Student: The target is a PTS EIIB type-3 domain-containing protein from Bacillota.

Its sequence: MKILLVCYGGLSTSMLVNRMKTAVAESKNLRDKNIVIEAWGKEEYYEKLDDTRIIMLGPQVSMLQEEVKKVALDHGYDVPVVVIDKDHYGAMEAVPVLLAAFDAMKANKEQKGG

The starting minibinder: MTLREQLAQIEAETEAVYEETKRKLRPASFAEFEMVALDFADGRFQAGYAAFEGDDDKARELIRVFEDAKRRLEAILARQ

Predicted structure:
């Protein structure tokens, strides 16, 4: 499954993604689940939707949330689209970002029913 | 008690310890707590998955996941 980040990019995004990958690799329960973490810009992400289970927006692109939801739906992906907490993004706090991803995916599955 | 009831009970017990540990957490324990938090979050996500219903092997697996998370949280809490 893919956690897709949509951001402006740059060093901060790359470091956050790498820290998220490290946290997944260190987890005995997550490392075997084929979790893919990718970050792409607003002009690229719609080509990277394969296997996506959640889209997470960097705070600088939070205004794109409705647009990204519609674009993902148009490509066949009815997945949660959430904004990364500004403080977690700025401090590159991988675990809080991952926890938010799991919470959003859990809430989305419950809303669609069983 | 059914497996489903046992699973719900250990999940709730683990949640209680998780919240208490989080409230008392000191910086030296952040890394260890974060790894347990991820494993617990994954376990909660799987436990909520409707397709798992009636799968006793999966229920037993998740009980062990929550028991392990609870033990790890209790160990962290004891050091705070």
């Amino acid at each position: 499954m893919k956690i897709l980040l949509v951001c402006y990019g740059g060093l901060s995004t790359s470091m956050l993604v790498n820290r998220m990958k490290t946290a997944v690799a260190e987890s005995k329960n997550l490392r075997d689940k084929n979790i893919v973490i990718e970050a792409w810009g607003k002009e690229e992400y719609y080509e990277k939707l394969d296997d996506t289970r959640i889209i997470m927006l960097g705070p600088q692109v939070s205004m794109l949330q409705e647009e990204v939801k519609k674009v993902a739906l148009d490509h066949g992906y009815d997945v949660p689209v959430v904004v990364i907490d500004k403080d977690h993004y700025g401090a590159m706090e991988a675990v809080p970002v991952l926890l938010a991803a799991f919470d959003a995916m859990k809430a989305n599955k419950e809303q669609k029913g069983g | 008690m059914t497996l489903r009831e046992q699973l719900a009970q250990i999940e709730a017990e683990t949640e209680a310890v998780y919240e208490e540990t989080k409230r008392k957490l000191r910086p030296a324990s952040f890394a260890e707590f974060e790894m347990v938090a991820l494993d617990f979050a994954d376990g909660r996500f799987q436990a909520g998955y409707a397709a798992f219903e009636g799968d006793d092997d999966k229920a037993r697996e998740l009980i062990r996941v929550f028991e392990d998370a609870k033990r790890r949280l209790e160990a962290i809490l004891a050091r705070q």

How does the binder sit?

Tutor: Every structure and binding outcome here is a computed prediction, not a measurement. The binder's second helix lies across the target's hydrophobic Val95, Leu98, Leu99, Phe102 and Met105. Alongside, binder Asp39 hydrogen-bonds to target Ser27, and binder Asp42 forms a salt bridge with target Lys33.

Student: The first trial pairs L38F with A41Y on that helix. Leu38 nestles among target Leu30, Val95, Leu98 and Leu99, while Ala41 meets target Phe102. Is the predicted effect on affinity positive, negative, or null?

Tutor: Strongly negative, and the binder has no reliable placement. The rings probably crowd a close fit, though neither substitution can be blamed alone.

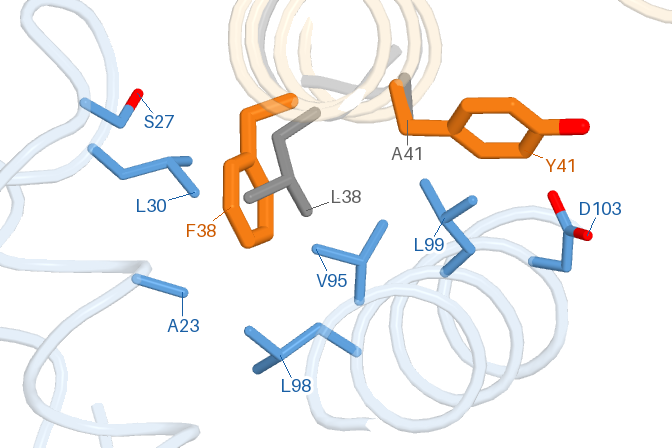
L38F and A41Y near target Leu30, Val95, Leu98 and Leu99, with old side chains gray, new ones orange and target residues blue. These views use one predicted model apiece and draw its polar contacts as dashes; the text counts only contacts that most of the models share.

Student: Binder Glu34 touches target Val95, and Phe45 rests against target Phe102, Met105 and Lys106. With E34L and F45W, would predicted binding get stronger?

Tutor: No, it would weaken sharply, leaving the pose uncertain. Tryptophan may be too bulky, or losing the glutamate may matter; this trial cannot separate them.

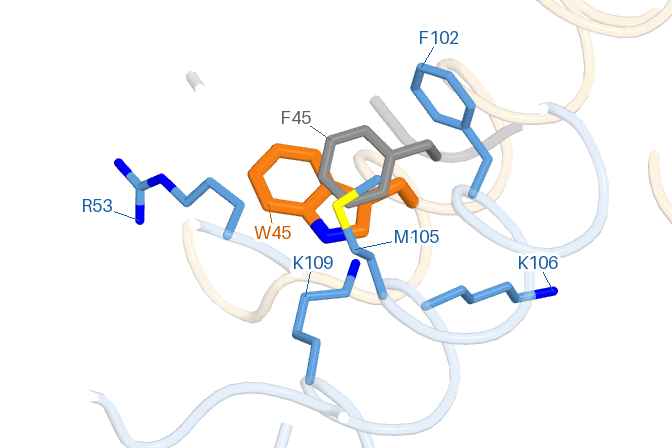
F45W beside target Phe102, Met105 and Lys106.

Student: Binder Met35 lies against target Glu26 and Ser27. M35S: keep or toss, binding-wise?

Tutor: Toss; predicted binding is far worse, with no dependable pose. Serine is probably too short and polar to cover the surface methionine reaches.

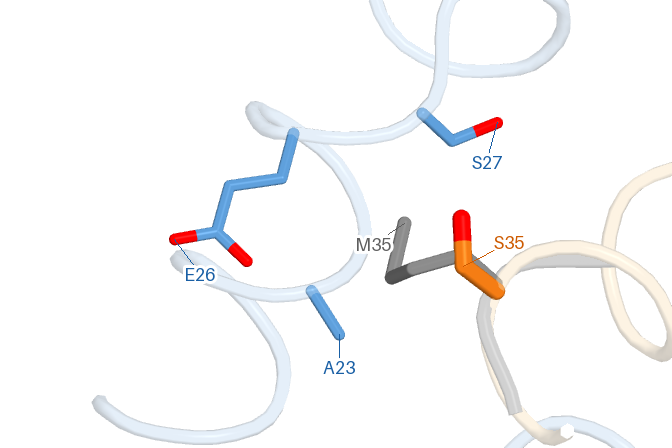
M35S laid onto the baseline pose, near target Ala23, Glu26 and Ser27.

Student: E34R reverses the binder's charge next to target Val95. Is the expected effect on affinity positive, negative, or null?

Tutor: Negative, by a wide margin. Arginine's position is uncertain, and the old contact with valine does not explain such a loss.

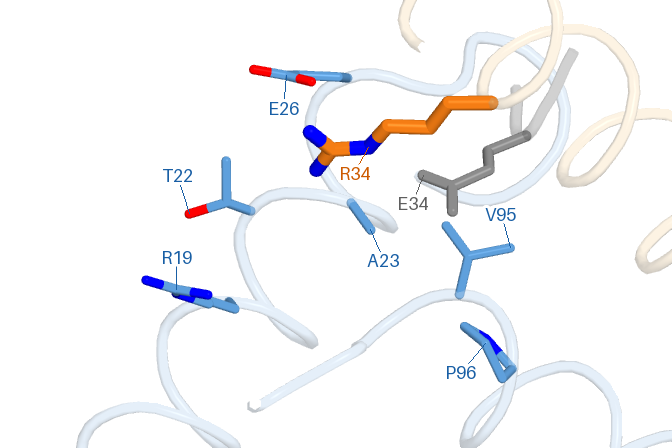
E34R with target Arg19, Glu26, Val95 and Pro96.

Student: Binder Arg44 leans on target Lys106, and Phe45 on target Phe102, Met105 and Lys106. Would R44E with F45S strengthen modelled binding?

Tutor: No, it would weaken, and the new contacts are unclear. Serine gives up hydrophobic surface, while glutamate might repel target Asp103. Either could be responsible.

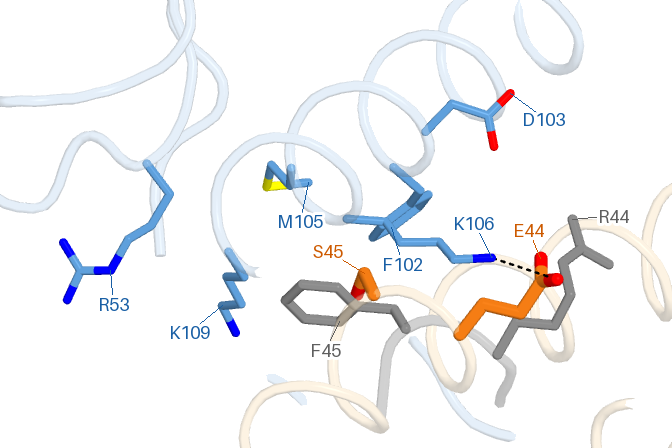
R44E and F45S near target Phe102, Asp103, Met105 and Lys106.

Student: M35V puts valine where the binder's methionine meets target Glu26 and Ser27. Keep or toss?

Tutor: Toss; computed binding worsens, with no settled pose. Hydrophobicity alone seems insufficient: valine has less reach, and its branching near the backbone suits helices less well.

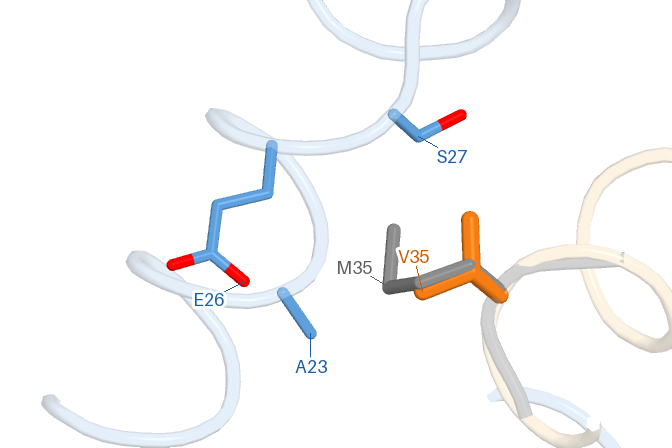
M35V laid onto the baseline pose, beside target Ala23, Glu26 and Ser27.

Student: A41L enlarges the binder's alanine facing target Phe102. Which way does predicted affinity move, if at all?

Tutor: Down. The binder's placement becomes doubtful, but a small residue here plausibly lets the two helices approach closely. That would also fit the earlier result involving tyrosine.

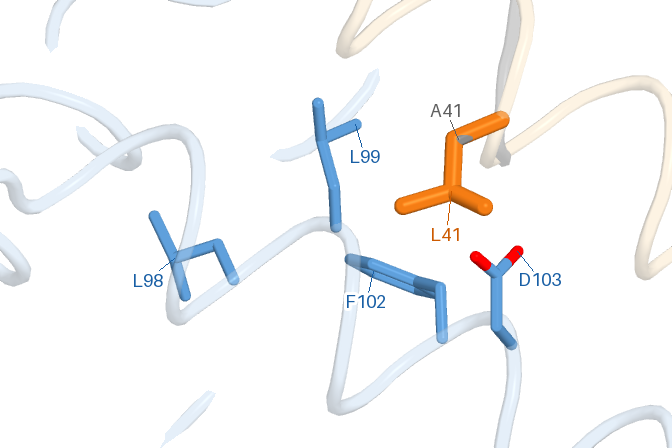
A41L laid onto the baseline pose, near target Leu98, Leu99 and Phe102.

Student: If the binder carried E34M, replacing the glutamate against target Val95, would it be expected to bind more strongly?

Tutor: No, more weakly, and without a clear pose. Methionine might seem a natural partner for valine, so the contacts leave the preference for glutamate unexplained.

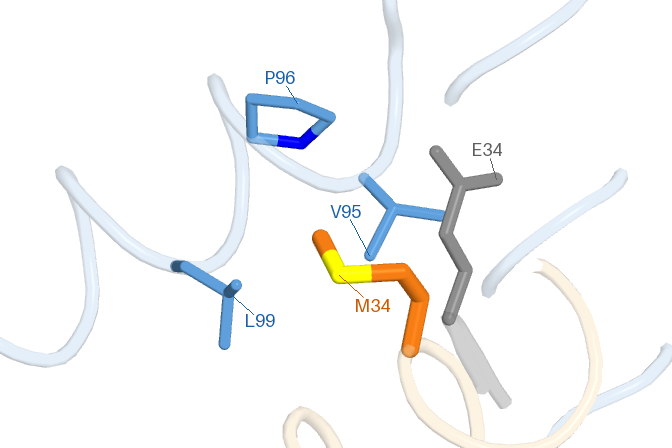
E34M beside target Val95, Pro96 and Leu99.

Student: Binder Ala37 sits against target Leu99. A37L: keep or toss?

Tutor: Toss; modelled binding worsens. No new contacts can be trusted, but the target's leucine may already fill the space, leaving room for little beyond a methyl group.

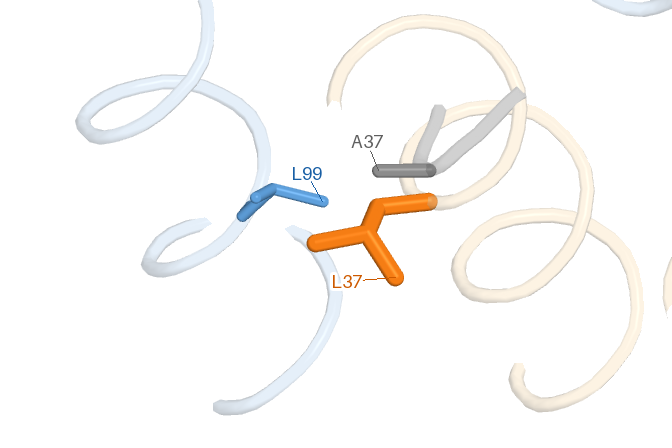
A37L beside target Leu99.

Student: Binder Phe30, earlier in the second helix, makes no consistent target contact. Is the predicted effect of F30R positive, negative, or null?

Tutor: Positive, so this becomes the baseline. Arg30 forms a salt bridge with target Glu93, and binder Arg44 gains one with target Asp103. The long, positive side chain probably helps by reaching a charge that phenylalanine cannot pair with.

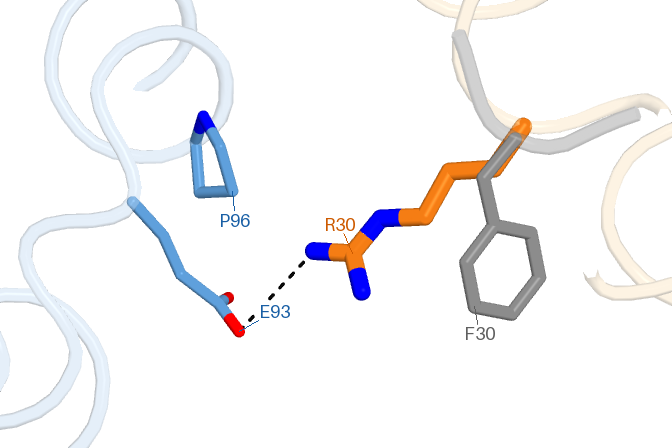
F30R near target Glu93 and Pro96.

Student: On that baseline, L38Q replaces the leucine among target Leu30, Val95, Leu98 and Leu99. Would computed binding get stronger?

Tutor: No, it would weaken greatly, with no convincing pose. Burying a polar amide among hydrocarbon side chains is likely costly, since it gives up hydrogen bonds to water.

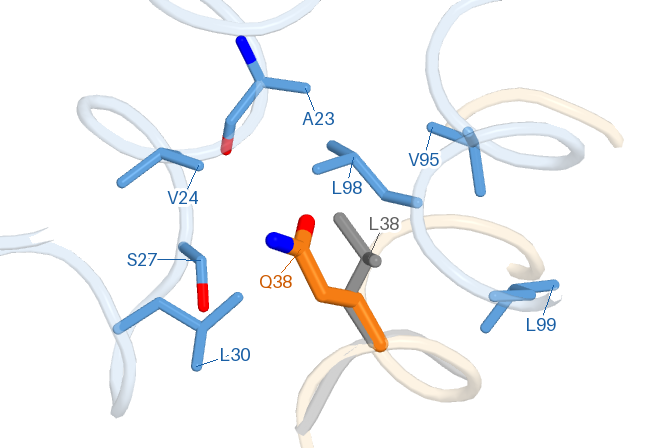
L38Q laid onto the baseline pose, among target Leu30, Val95, Leu98 and Leu99.

Student: Binder Phe52, late in the second helix, touches target Gly113 in this baseline. F52L: keep or toss?

Tutor: Either; predicted binding is about the same, and the baseline retains phenylalanine. Leucine touches the same glycine, suggesting this contact needs no ring.

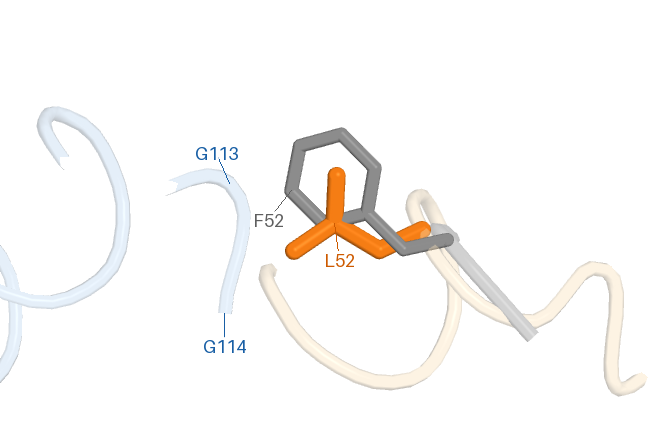
F52L beside target Gly113 and Gly114.

Student: M35H swaps the methionine along target Glu26 and Ser27 for histidine. Is the modelled effect on affinity positive, negative, or null?

Tutor: Heavily negative. Histidine touches and hydrogen-bonds to target Glu26, but loses the Ser27 contact. The new bond apparently cannot replace the fit of a flexible, nonpolar chain.

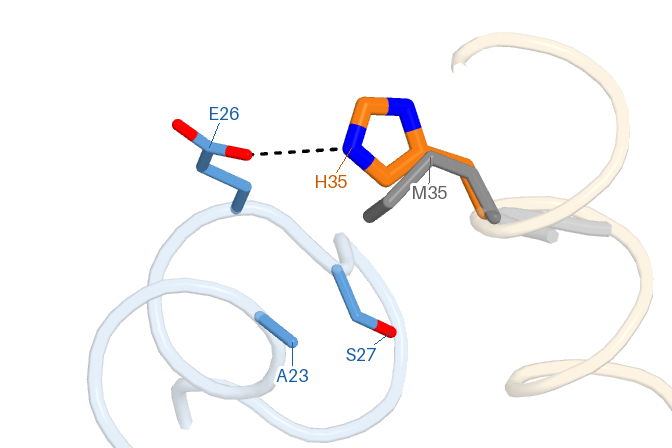
M35H near target Ala23, Glu26 and Ser27.

Student: If M35T replaced that same methionine by target Glu26 and Ser27, would predicted binding strengthen?

Tutor: No, it would fall steeply, and the pose is unresolved. Threonine, like serine, valine and histidine, probably lacks the needed combination of reach and nonpolar surface.

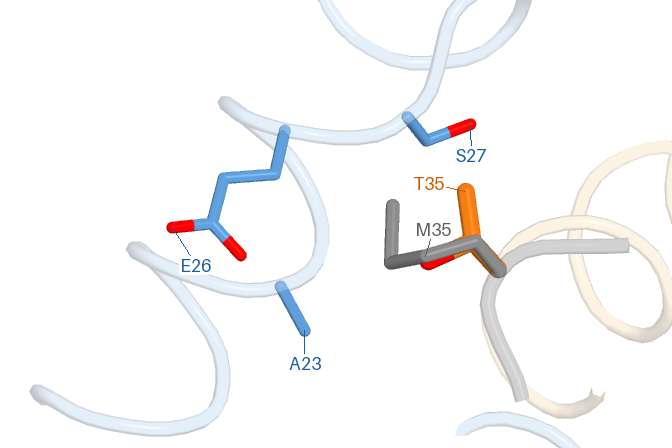
M35T laid onto the baseline pose, with target Ala23, Glu26 and Ser27.

Student: Binder Phe45 contacts target Phe102, Met105 and Lys106. F45L: keep or toss?

Tutor: Keep; predicted binding improves, and F45L joins F30R in the baseline. Leucine meets the same residues, perhaps fitting them more comfortably. A preference for a medium hydrophobic side chain also fits the tryptophan and serine trials, although both included another substitution.

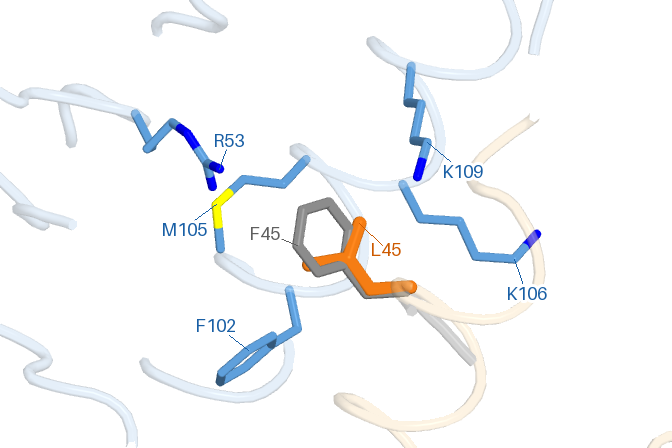
F45L against target Phe102, Met105 and Lys106.

Student: Val65, on the binder's third helix, only grazes target Asn29. What is the expected effect of V65Y on affinity?

Tutor: Negative, so valine stays. Tyrosine makes fuller contact with that asparagine, which does not explain the loss. More contact need not mean a better design.

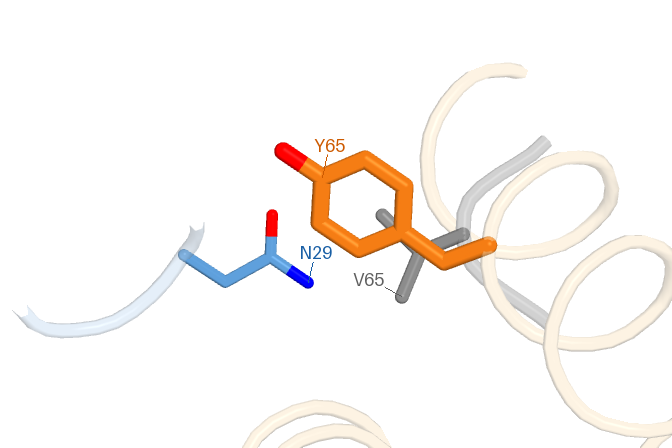
V65Y beside target Asn29.

Student: In the current baseline, neither binder Phe52 nor Ala69, on the third helix, holds a steady target contact. Would F52L with A69I strengthen predicted binding?

Tutor: Yes, and both are carried forward. Leu52 meets target Lys109 and Gly113, Ile69 makes no lasting target contact, and binder Leu38 loses touch with target Leu30. Leucine may settle the interface's edge, or isoleucine may support the binder's fold. F52L alone is neutral on the earlier baseline, but that one has Phe45, so the credit remains unassigned.

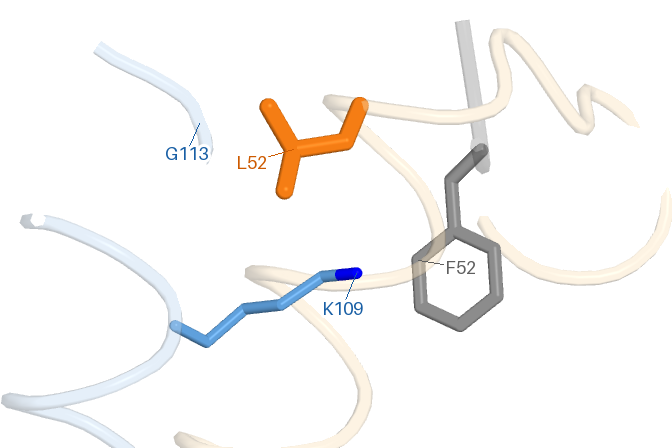
F52L near target Lys109 and Gly113, with the old binder laid onto the new pose.

Student: Which design is best overall?

Tutor: The one carrying F30R, F45L, F52L and A69I, which is predicted to bind far better than the start, with a confidently modelled interface.

Its sequence: MTLREQLAQIEAETEAVYEETKRKLRPASRAEFEMVALDFADGRLQAGYAALEGDDDKARELIRVFEDIKRRLEAILARQ

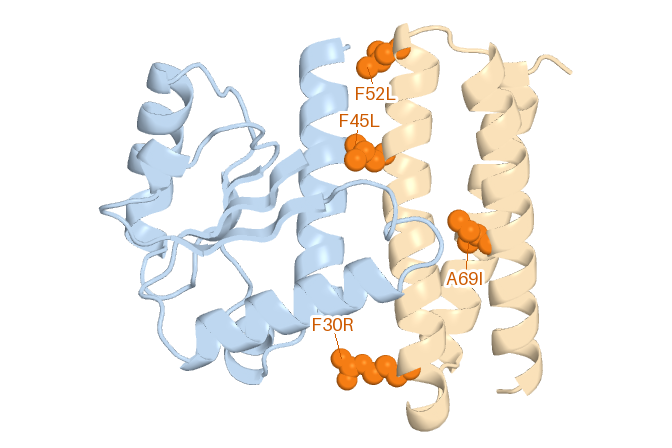
The final complex, with the target pale blue, the binder pale orange and side chains that differ from the start as orange spheres.

Student: What does this target want from a binder?

Tutor: The predictions favor a helix fitted closely to its hydrophobic patch. That means binder Leu38 against target Val95, Leu98 and Leu99, small alanines at 37 and 41 facing target Leu99 and Phe102, and leucine at 45 against target Phe102, Met105 and Lys106. Binder position 35 favors long, flexible methionine, which ends up beside target Ala23 and Glu26. Glu34 fares better than its tested replacements, despite the like charge of nearby target Glu93.

Around the patch, the favored design pairs binder Arg30 with target Glu93, Arg44 with target Asp103, Asp42 with target Lys33 and Asp68 with target Lys28, while Asp39 hydrogen-bonds to target Ser27. Of these, only Arg30 is tested on its own. The predictions argue against bulk at binder positions 37 and 41, a polar residue at 38, and shorter or polar side chains at 35.